The target is the phage terminase small subunit from Escherichia.

Target sequence: MITPAQQHWQNVMAQRAGRANEGVDHAARTAHEEVLYRLRLAQARLKGVQARSAKAAIKKELLPDFSGWIEGTLEADGGQQDEVIATLMVWAIDCGDLPLALRIGAYVVRHNLIMPDNFGRTAATVLTEQICNPVLTQAGADAD

Starting binder: QKRKLVFSDEELKDLAEILEALMENPSEDPFYRFAELFKYFDPDTIERLLEFVDDTKVKRRIRRIFRRLFKRSF

Structure prediction before any mutation:
């Protein structure tokens, strides 16, 4: 778990990354590399877990460590390609955090970000398939 | 049928933005699939959602879909 100071720093750097003209903010680039490294460590941990529900629990545990990057990225609204934010949209969906999923989803679709997807699906398609199918299934079950 | 999805104003704002973006997709199929959620919205929620939608084409489409979904429910 990262500290409040680290969260603030990630927020500031994510905002700088979103506002930078291409390739001139070395500190923001380094910060993106750091958050991506933390994402890669989390993904490696998830590979060792088989049950989908156990993966979702780990994602829910780890999501708060990325809150600074998420909030800073959304605030700046820069639209740069960013594997971290795109992956975190999917994690929010997997955790059932609908408010967070919609907030990130609006950004990802608005900017048509490249998704971490084996089939090259667009952000719009991934959002639709990942949110609508589970939500519609759950809502139908609750109605009965 | 007795239970409906409940949304905050902030969630509806984000949902409106998503729906507007999906409408501009070359294929409208994602828009219509996402609109299937309207089955689980009550009428007040649809009216609240429409307050956050800026594009009149999108508003018209949402109203049409909602009316179709609920004509047989009343």
């Amino acid at each position: 778990m990262i500290t409040p100071a680290q969260q603030h720093w990630q927020n500031v750097m994510a905002q700088r990354a979103g506002r930078a003209n291409e390739g001139v903010d070395h500190a923001a680039r380094t910060a993106h590399e750091e958050v991506l490294y933390r994402l890669r460590l989390a993904q490696a941990r998830l590979k060792g877990v088989q049950a989908r529900s156990a993966k979702a629990a780990i994602k829910k545990e780890l999501l708060p460590d990325f809150s600074g990057w998420i909030e800073g990225t959304l605030e700046a609204d820069g639209g740069q390609q960013d594997e971290v934010i795109a992956t975190l949209m999917v994690w929010a969906i997997d955790c059932g955090d609908l408010p967070l999923a919609l907030r990130i989803g609006a950004y990802v679709v608005r900017h048509n970000l490249i998704m971490p997807d084996n089939f090259g699906r667009t952000a719009a398609t991934v959002l639709t398939e990942q949110i609508c199918n589970p939500v519609l299934t759950q809502a139908g079950a609750d109605a009965d | 049928q007795k239970r409906k999805l409940v949304f905050s104003d902030e969630e509806l704002k984000d949902l409106a933005e998503i729906l507007e973006a999906l409408m501009e997709n070359p294929s409208e199929d994602p828009f219509y699939r996402f609109a299937e959620l309207f089955k689980y919205f009550d009428p007040d929620t649809i009216e609240r959602l429409l307050e956050f939608v800026d594009d009149t084409k999108v508003k018209r489409r949402i109203r049409r879909i909602f009316r179709r979904l609920f004509k047989r429910s009343f």

All structures and binding effects here are computed predictions, and none has been measured.

## Round 1

E11→Y, I18→L and F34→T change the binder together. In helix 1, E11 rests on the target's P99 and L102, and I18 on L102, G105, A106 and L127. In helix 2, F34 meets the target's I131 and C132. The predicted binding outlook is strongly negative. No reliable pose emerges, perhaps because three largely nonpolar contact sites are disturbed at once. The starting design remains the reference.

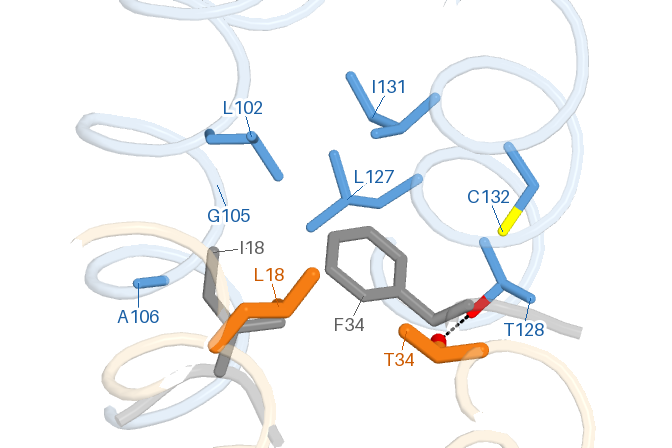
I18→L and F34→T near target L102, A106, L127, I131 and C132, with old side chains gray, new ones orange and target residues blue. Each close-up shows one of several predicted models, with close polar atoms joined by dashes; the text counts only contacts that most of the models share.

## Round 2

Y40→F removes the hydroxyl from a helix 2 ring lying against the target's L136 and A139. Here predicted binding holds steady. Phenylalanine keeps both contacts, suggesting that the ring does the packing in this pose. The reference is unchanged.

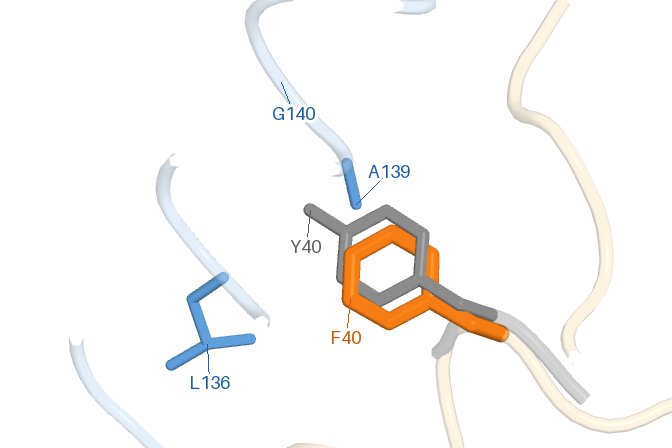
Y40→F beside target L136, A139 and G140.

## Round 3

L22→M alters a helix 1 residue touching the target's A124. The modelled effect is favorable for binding, and this design becomes the reference. Methionine touches the same alanine, so the contacts do not explain the gain, though its flexible, unbranched chain may fit more comfortably.

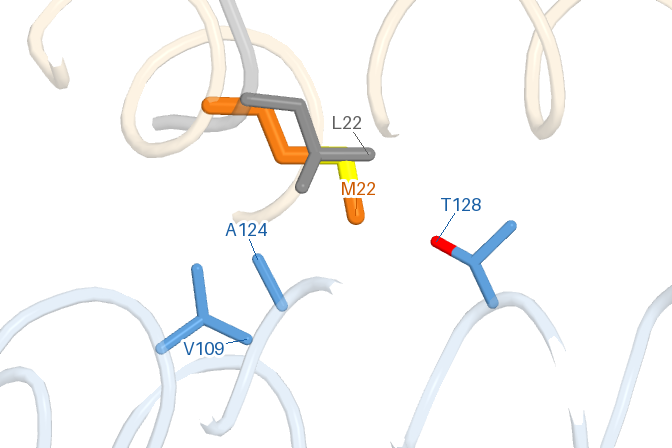
L22→M near target V109, A124 and T128.

## Round 4

E11→A shortens the side chain on the target's P99 and L102, while R67→K changes a helix 4 residue with no stable target contact. The predicted outlook is negative, and neither is kept. A11 only grazes L102, K67 stays clear, and the binder's Y40 loses target L136. Reduced packing may contribute, but neither substitution is isolated.

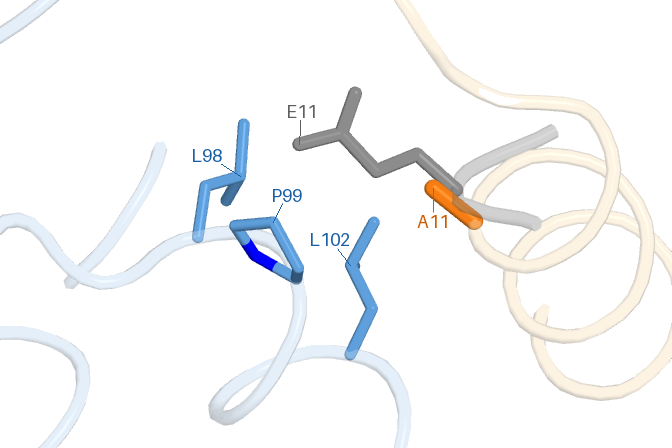
E11→A beside target L98, P99 and L102.

## Round 5

F7→V shrinks a loop residue that brushes the target's L98, and Y40→F changes the ring on L136 and A139. Here the pair lowers predicted binding and is dropped. V7 makes no lasting contact and F40 merely skims target T137, although the binder's F34 gains L127. Since Y40→F was neutral on the starting design, suspicion falls on valine's short reach.

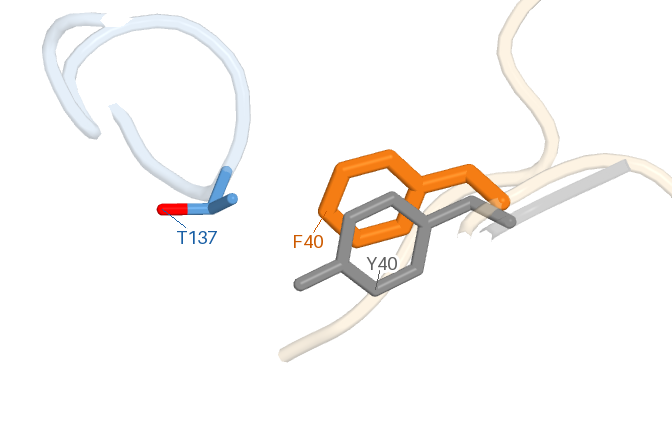
Y40→F near target T137, with the old binder laid onto the new pose.

## Round 6

I18→V removes one carbon from the residue nestled among the target's L102, G105, A106 and L127. The computed effect is unfavorable for binding, so I18 stays. Valine retains only A106 and L127. The binder's E11 also loses L102, and its E17 loses a salt bridge to target R110. Isoleucine's extra bulk probably helps seat helix 1 along this surface.

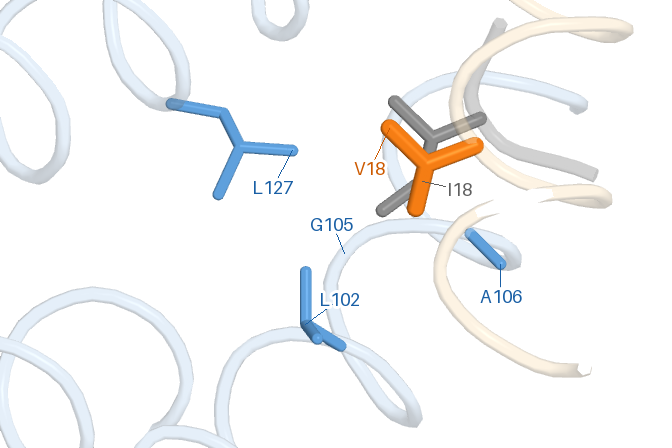
I18→V among target L102, G105, A106 and L127.

## Round 7

L5→E, E11→I and L37→I come together. Loop residue L5 leans on the target's V135, E11 on P99 and L102, and helix 2's L37 on C132, V135 and L136. The predicted outlook is strongly negative, and the reference stands. I11 preserves its contacts, but E5 has no steady partner and I37 misses V135. A charge facing nonpolar V135 and a reshaped side chain at 37 are both plausible costs.

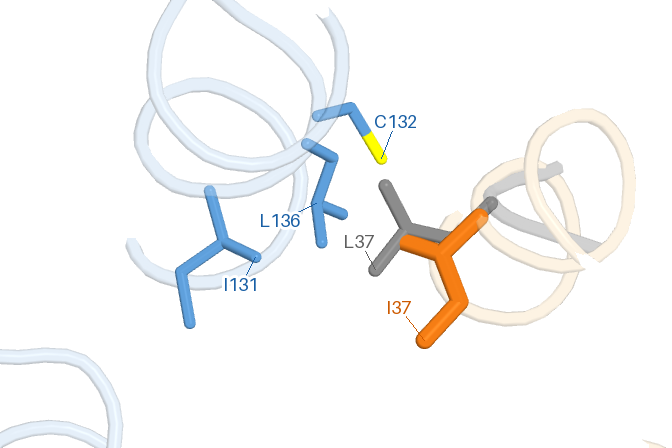
L37→I near target I131, C132 and L136, with the old binder laid onto the new pose.

## Round 8

R3→L replaces a loop arginine salt-bridged to the target's D142. It accompanies L5→I, at the V135 contact, and I18→V, at the patch around L102. Here predicted binding falls sharply, and all are discarded. L3 only brushes target Q138 and D142, I5 grazes L98, and V18 again loses L102 and G105. I18→V is unfavorable alone, and losing the charge pair and loop packing probably compounds it.

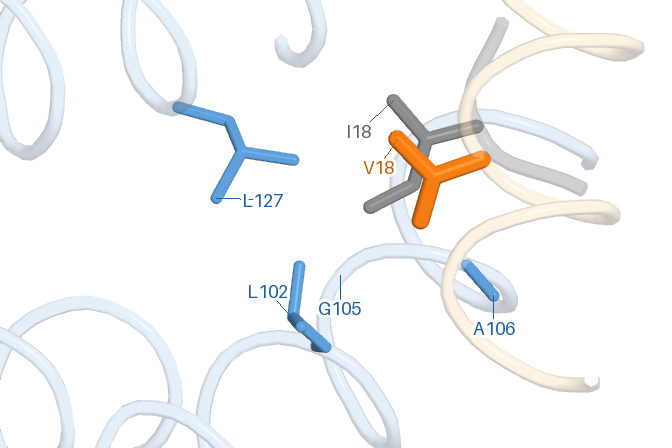
I18→V against target L102, G105, A106 and L127.

## Round 9

L5→V shortens the loop leucine resting on the target's V135. The expected effect is unfavorable for binding, so L5 stays. Valine hardly reaches V135, and the binder's L37 loses it too. Nonpolar character alone seems insufficient here without leucine's length.

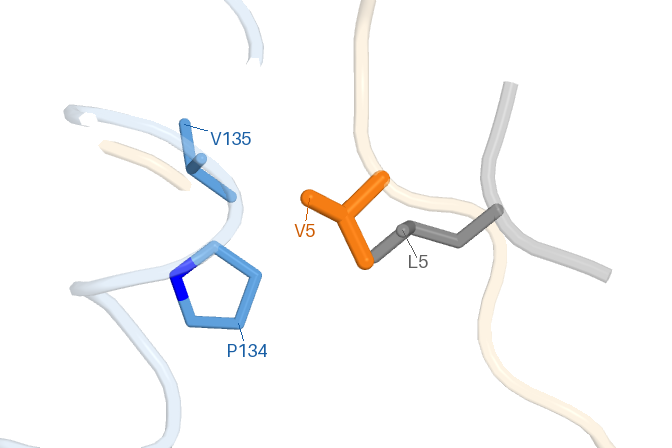
L5→V beside target P134 and V135.

## Round 10

F34→I, E36→V and L37→V all alter helix 2. In the reference, F34 contacts the target's T128 and C132, E36 grazes L136, and L37 covers C132, V135 and L136. The predicted outlook is negative, and none is retained. The pose shifts, with I34 and V36 out of steady contact, V37 on T128 and C132, and the binder's I18 off L102. These β-branched residues may reach less far and support the helix less well.

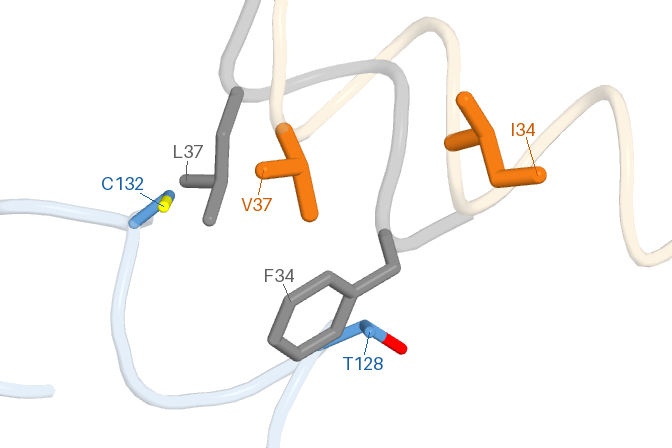
L37→V and F34→I near target T128 and C132, with the old binder laid onto the new pose.

## Round 11

M22→R puts a charge at the contact with the target's A124. R33→M removes one from helix 2, where arginine lies on target T128 and forms a salt bridge with E129. Here modelled binding declines, leaving the reference in place. In a shifted pose, R22 touches A124 and T125, while M33 touches T128 and E129 without the ionic pairing. Either charge change could be responsible.

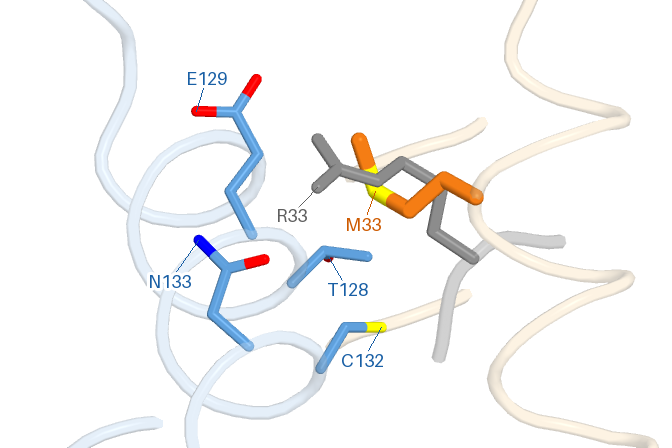
R33→M near target T128, E129, C132 and N133.

## Round 12

P30→L and R33→T change helix 2, where P30 touches the target's A124 and R33 engages T128 and E129. I62→L lies in helix 4, without steady target contact. The predicted effect is strongly unfavorable for binding, and the set is dropped. The binder shifts: L30 and L62 have no stable partner, T33 skims T128, and I18, F34 and L37 each lose a contact. The missing salt bridge may contribute, but it is not tested separately.

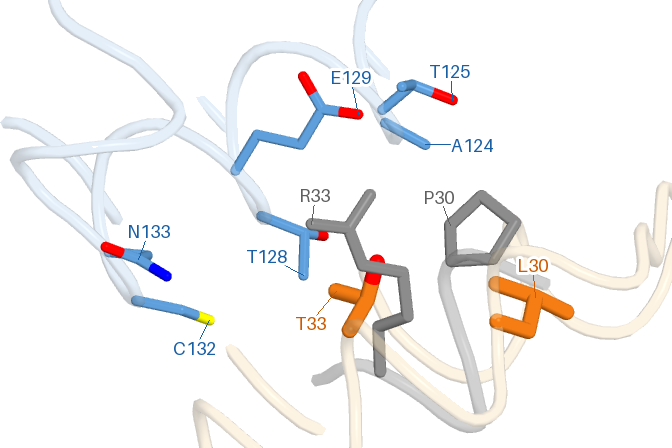
R33→T and P30→L near target A124, T125, T128 and E129.

## Round 13

E17→K reverses the helix 1 charge paired with the target's R110, and F34→Q replaces the ring on T128 and C132. The predicted outlook is negative, so the reference holds. The pose moves, K17 settles on target A106, and Q34 makes no lasting contact. Repulsion from R110 and the loss of a broad hydrophobic ring are both reasonable explanations.

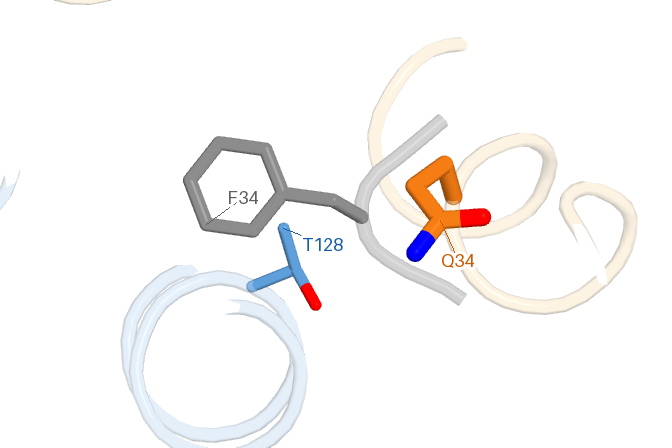
F34→Q near target T128, with the old binder laid onto the new pose.

## Round 14

F7→L changes the residue grazing the target's L98, E11→A trims the one on P99 and L102, and N25→H alters a helix 1 position with no steady contact. Here predicted binding rises, and all three enter the reference. L7 packs against L98, A11 only brushes its old partners, and H25 grazes target T122. The binder's L5 gains L98, F34 gains L127, and L37 trades C132 and V135 for I131. Better hydrophobic packing around L98 may explain the gain, though no substitution earns individual credit. E11→A evidently can be accommodated, despite round 4.

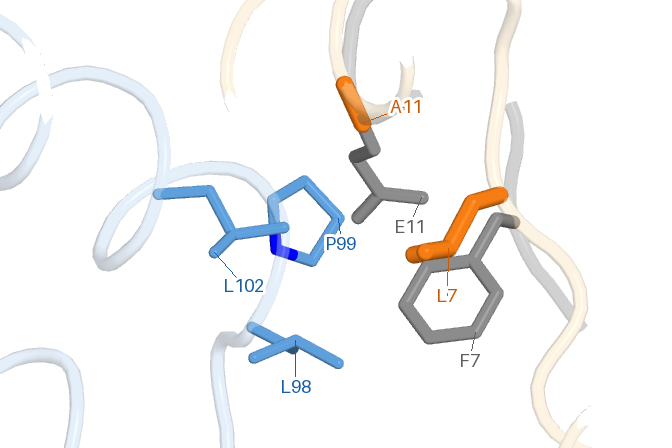
E11→A and F7→L beside target L98, P99 and L102.

## Round 15

P26→G changes a loop proline without steady target contact, and P30→L replaces one that lightly touches the target's A124, T125 and T128. The computed effect is favorable for binding, making this the reference. G26 remains out of contact, while L30 packs on A124 and T128, which the binder's M22 and R33 respectively give up. Its H25 now hydrogen-bonds to the backbone of target V109 and R110. Removing both prolines may let this turn settle closer. P30→L made no steady contact in round 12, so its value probably depends on context.

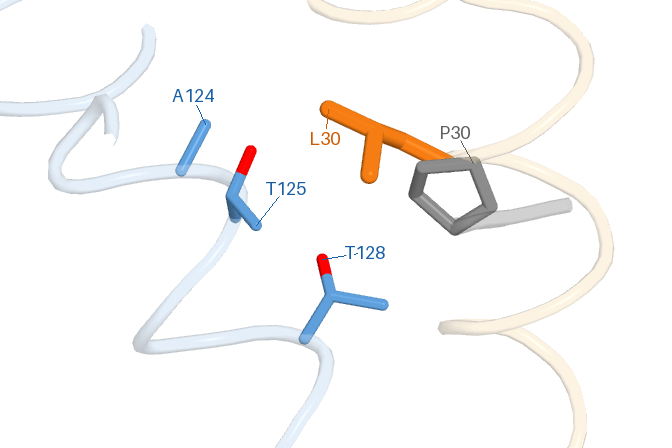
P30→L near target A124, T125 and T128.

## Round 16

E17→N neutralizes the partner of the target's R110, Y40→F changes a ring now on C132 and T137, and I46→V alters helix 3, which offers no steady contact at that position. The predicted outlook is negative, and none is kept. N17 only grazes target A106, F40 moves to V135 and L136, and V46 stays clear. The broken salt bridge is a likely cost, though the hydroxyl at 40 could matter in this pose.

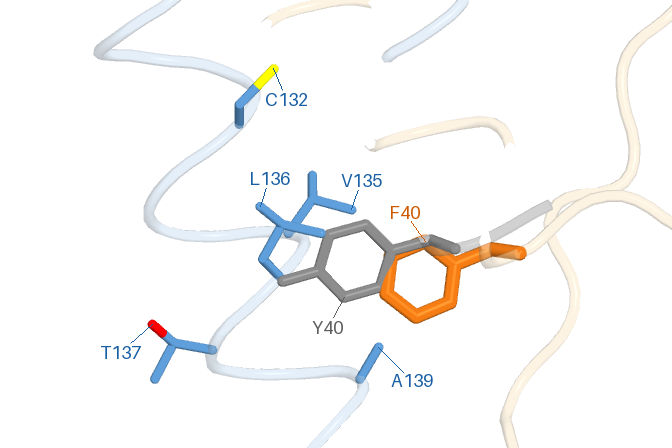
Y40→F among target C132, V135, L136, T137 and A139.

## Round 17

Y40→T removes the ring on the target's C132 and T137. Here predicted binding weakens, so Y40 stays. Threonine hardly touches T137, and the binder's H25 loses both backbone hydrogen bonds, although its L37 and F41 gain target L98. A hydroxyl apparently cannot replace the ring's bulk, which may steady the whole pose.

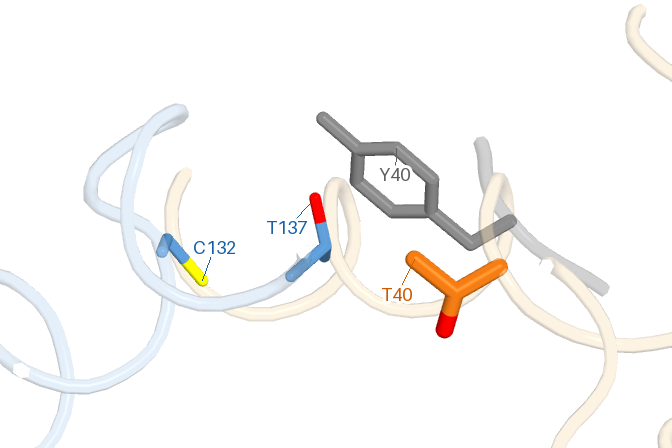
Y40→T beside target C132 and T137.

## Round 18

L7→I, I18→V and F34→K are combined. L7 rests on the target's L98, I18 on L102, G105 and A106, and F34 on L127, T128 and I131. The modelled effect is strongly unfavorable for binding, and the reference stands. No dependable pose forms. Placing lysine against a largely hydrophobic patch probably adds to the cost seen earlier for I18→V.

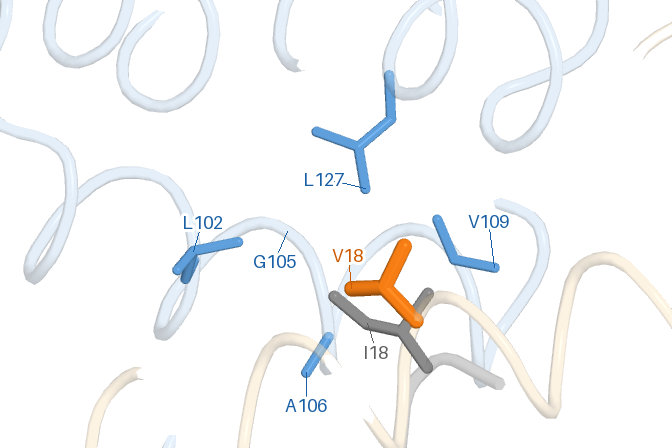
I18→V near target L102, G105, A106, V109 and L127.

## Round 19

L15→V shortens a helix 1 residue touching the target's L102. The predicted outlook is neutral, and L15 is retained. Valine keeps the contact and the binder's F34 also reaches L102, suggesting some tolerance for a smaller nonpolar residue here.

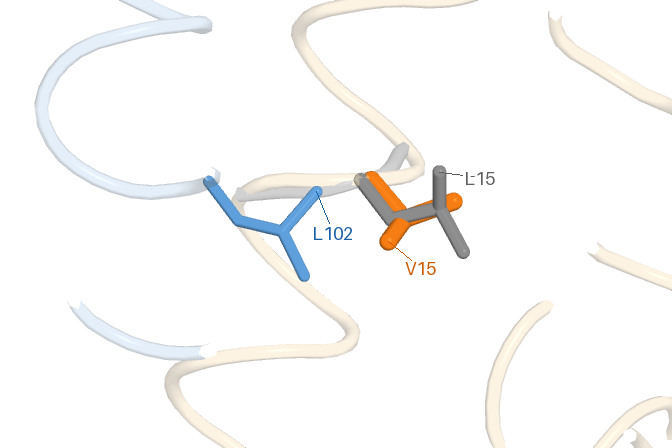
L15→V beside target L102.

## What the target favors

The best design comes from round 15 and carries F7→L, E11→A, L22→M, N25→H, P26→G and P30→L. Its predicted binding is far better than the starting design's, and its interface is modelled with confidence.

Final binder: QKRKLVLSDEALKDLAEILEAMMEHGSEDLFYRFAELFKYFDPDTIERLLEFVDDTKVKRRIRRIFRRLFKRSF

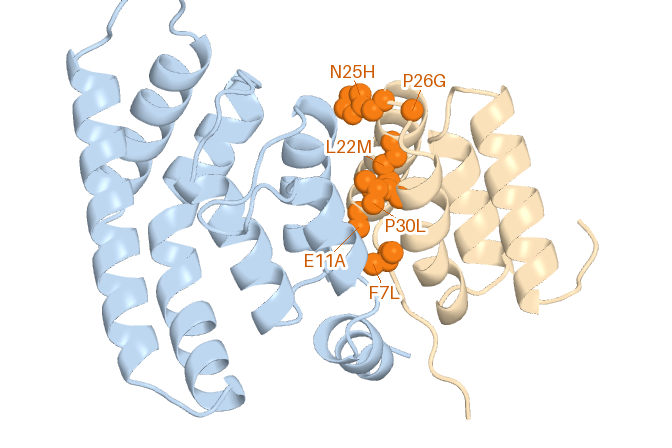
The final complex, with the target pale blue, the binder pale orange and side chains that differ from the start as orange spheres.

The predictions favor broad nonpolar packing. The binder's L5 and L7 cover target L98, L15 and I18 meet L102, and L30, F34 and L37 span the surface from A124 to I131. The best-supported preferences, from single substitutions, are leucine over valine at 5, isoleucine over valine at 18, methionine over leucine at 22, and an aromatic ring at 40, which finally rests on target C132 and T137.

Around this core, the models favor an acidic residue at 17 opposite target R110, and H25 with G26 and L30 for hydrogen bonding to the target's backbone. Positions 11 and 15 can accommodate smaller side chains. The predictions argue against shortening 5, 18 or 40. They also caution against replacing F34 or R33, reshaping L37, removing the charge at 17, or adding charge at 5 or 22, although that evidence comes only from combined substitutions.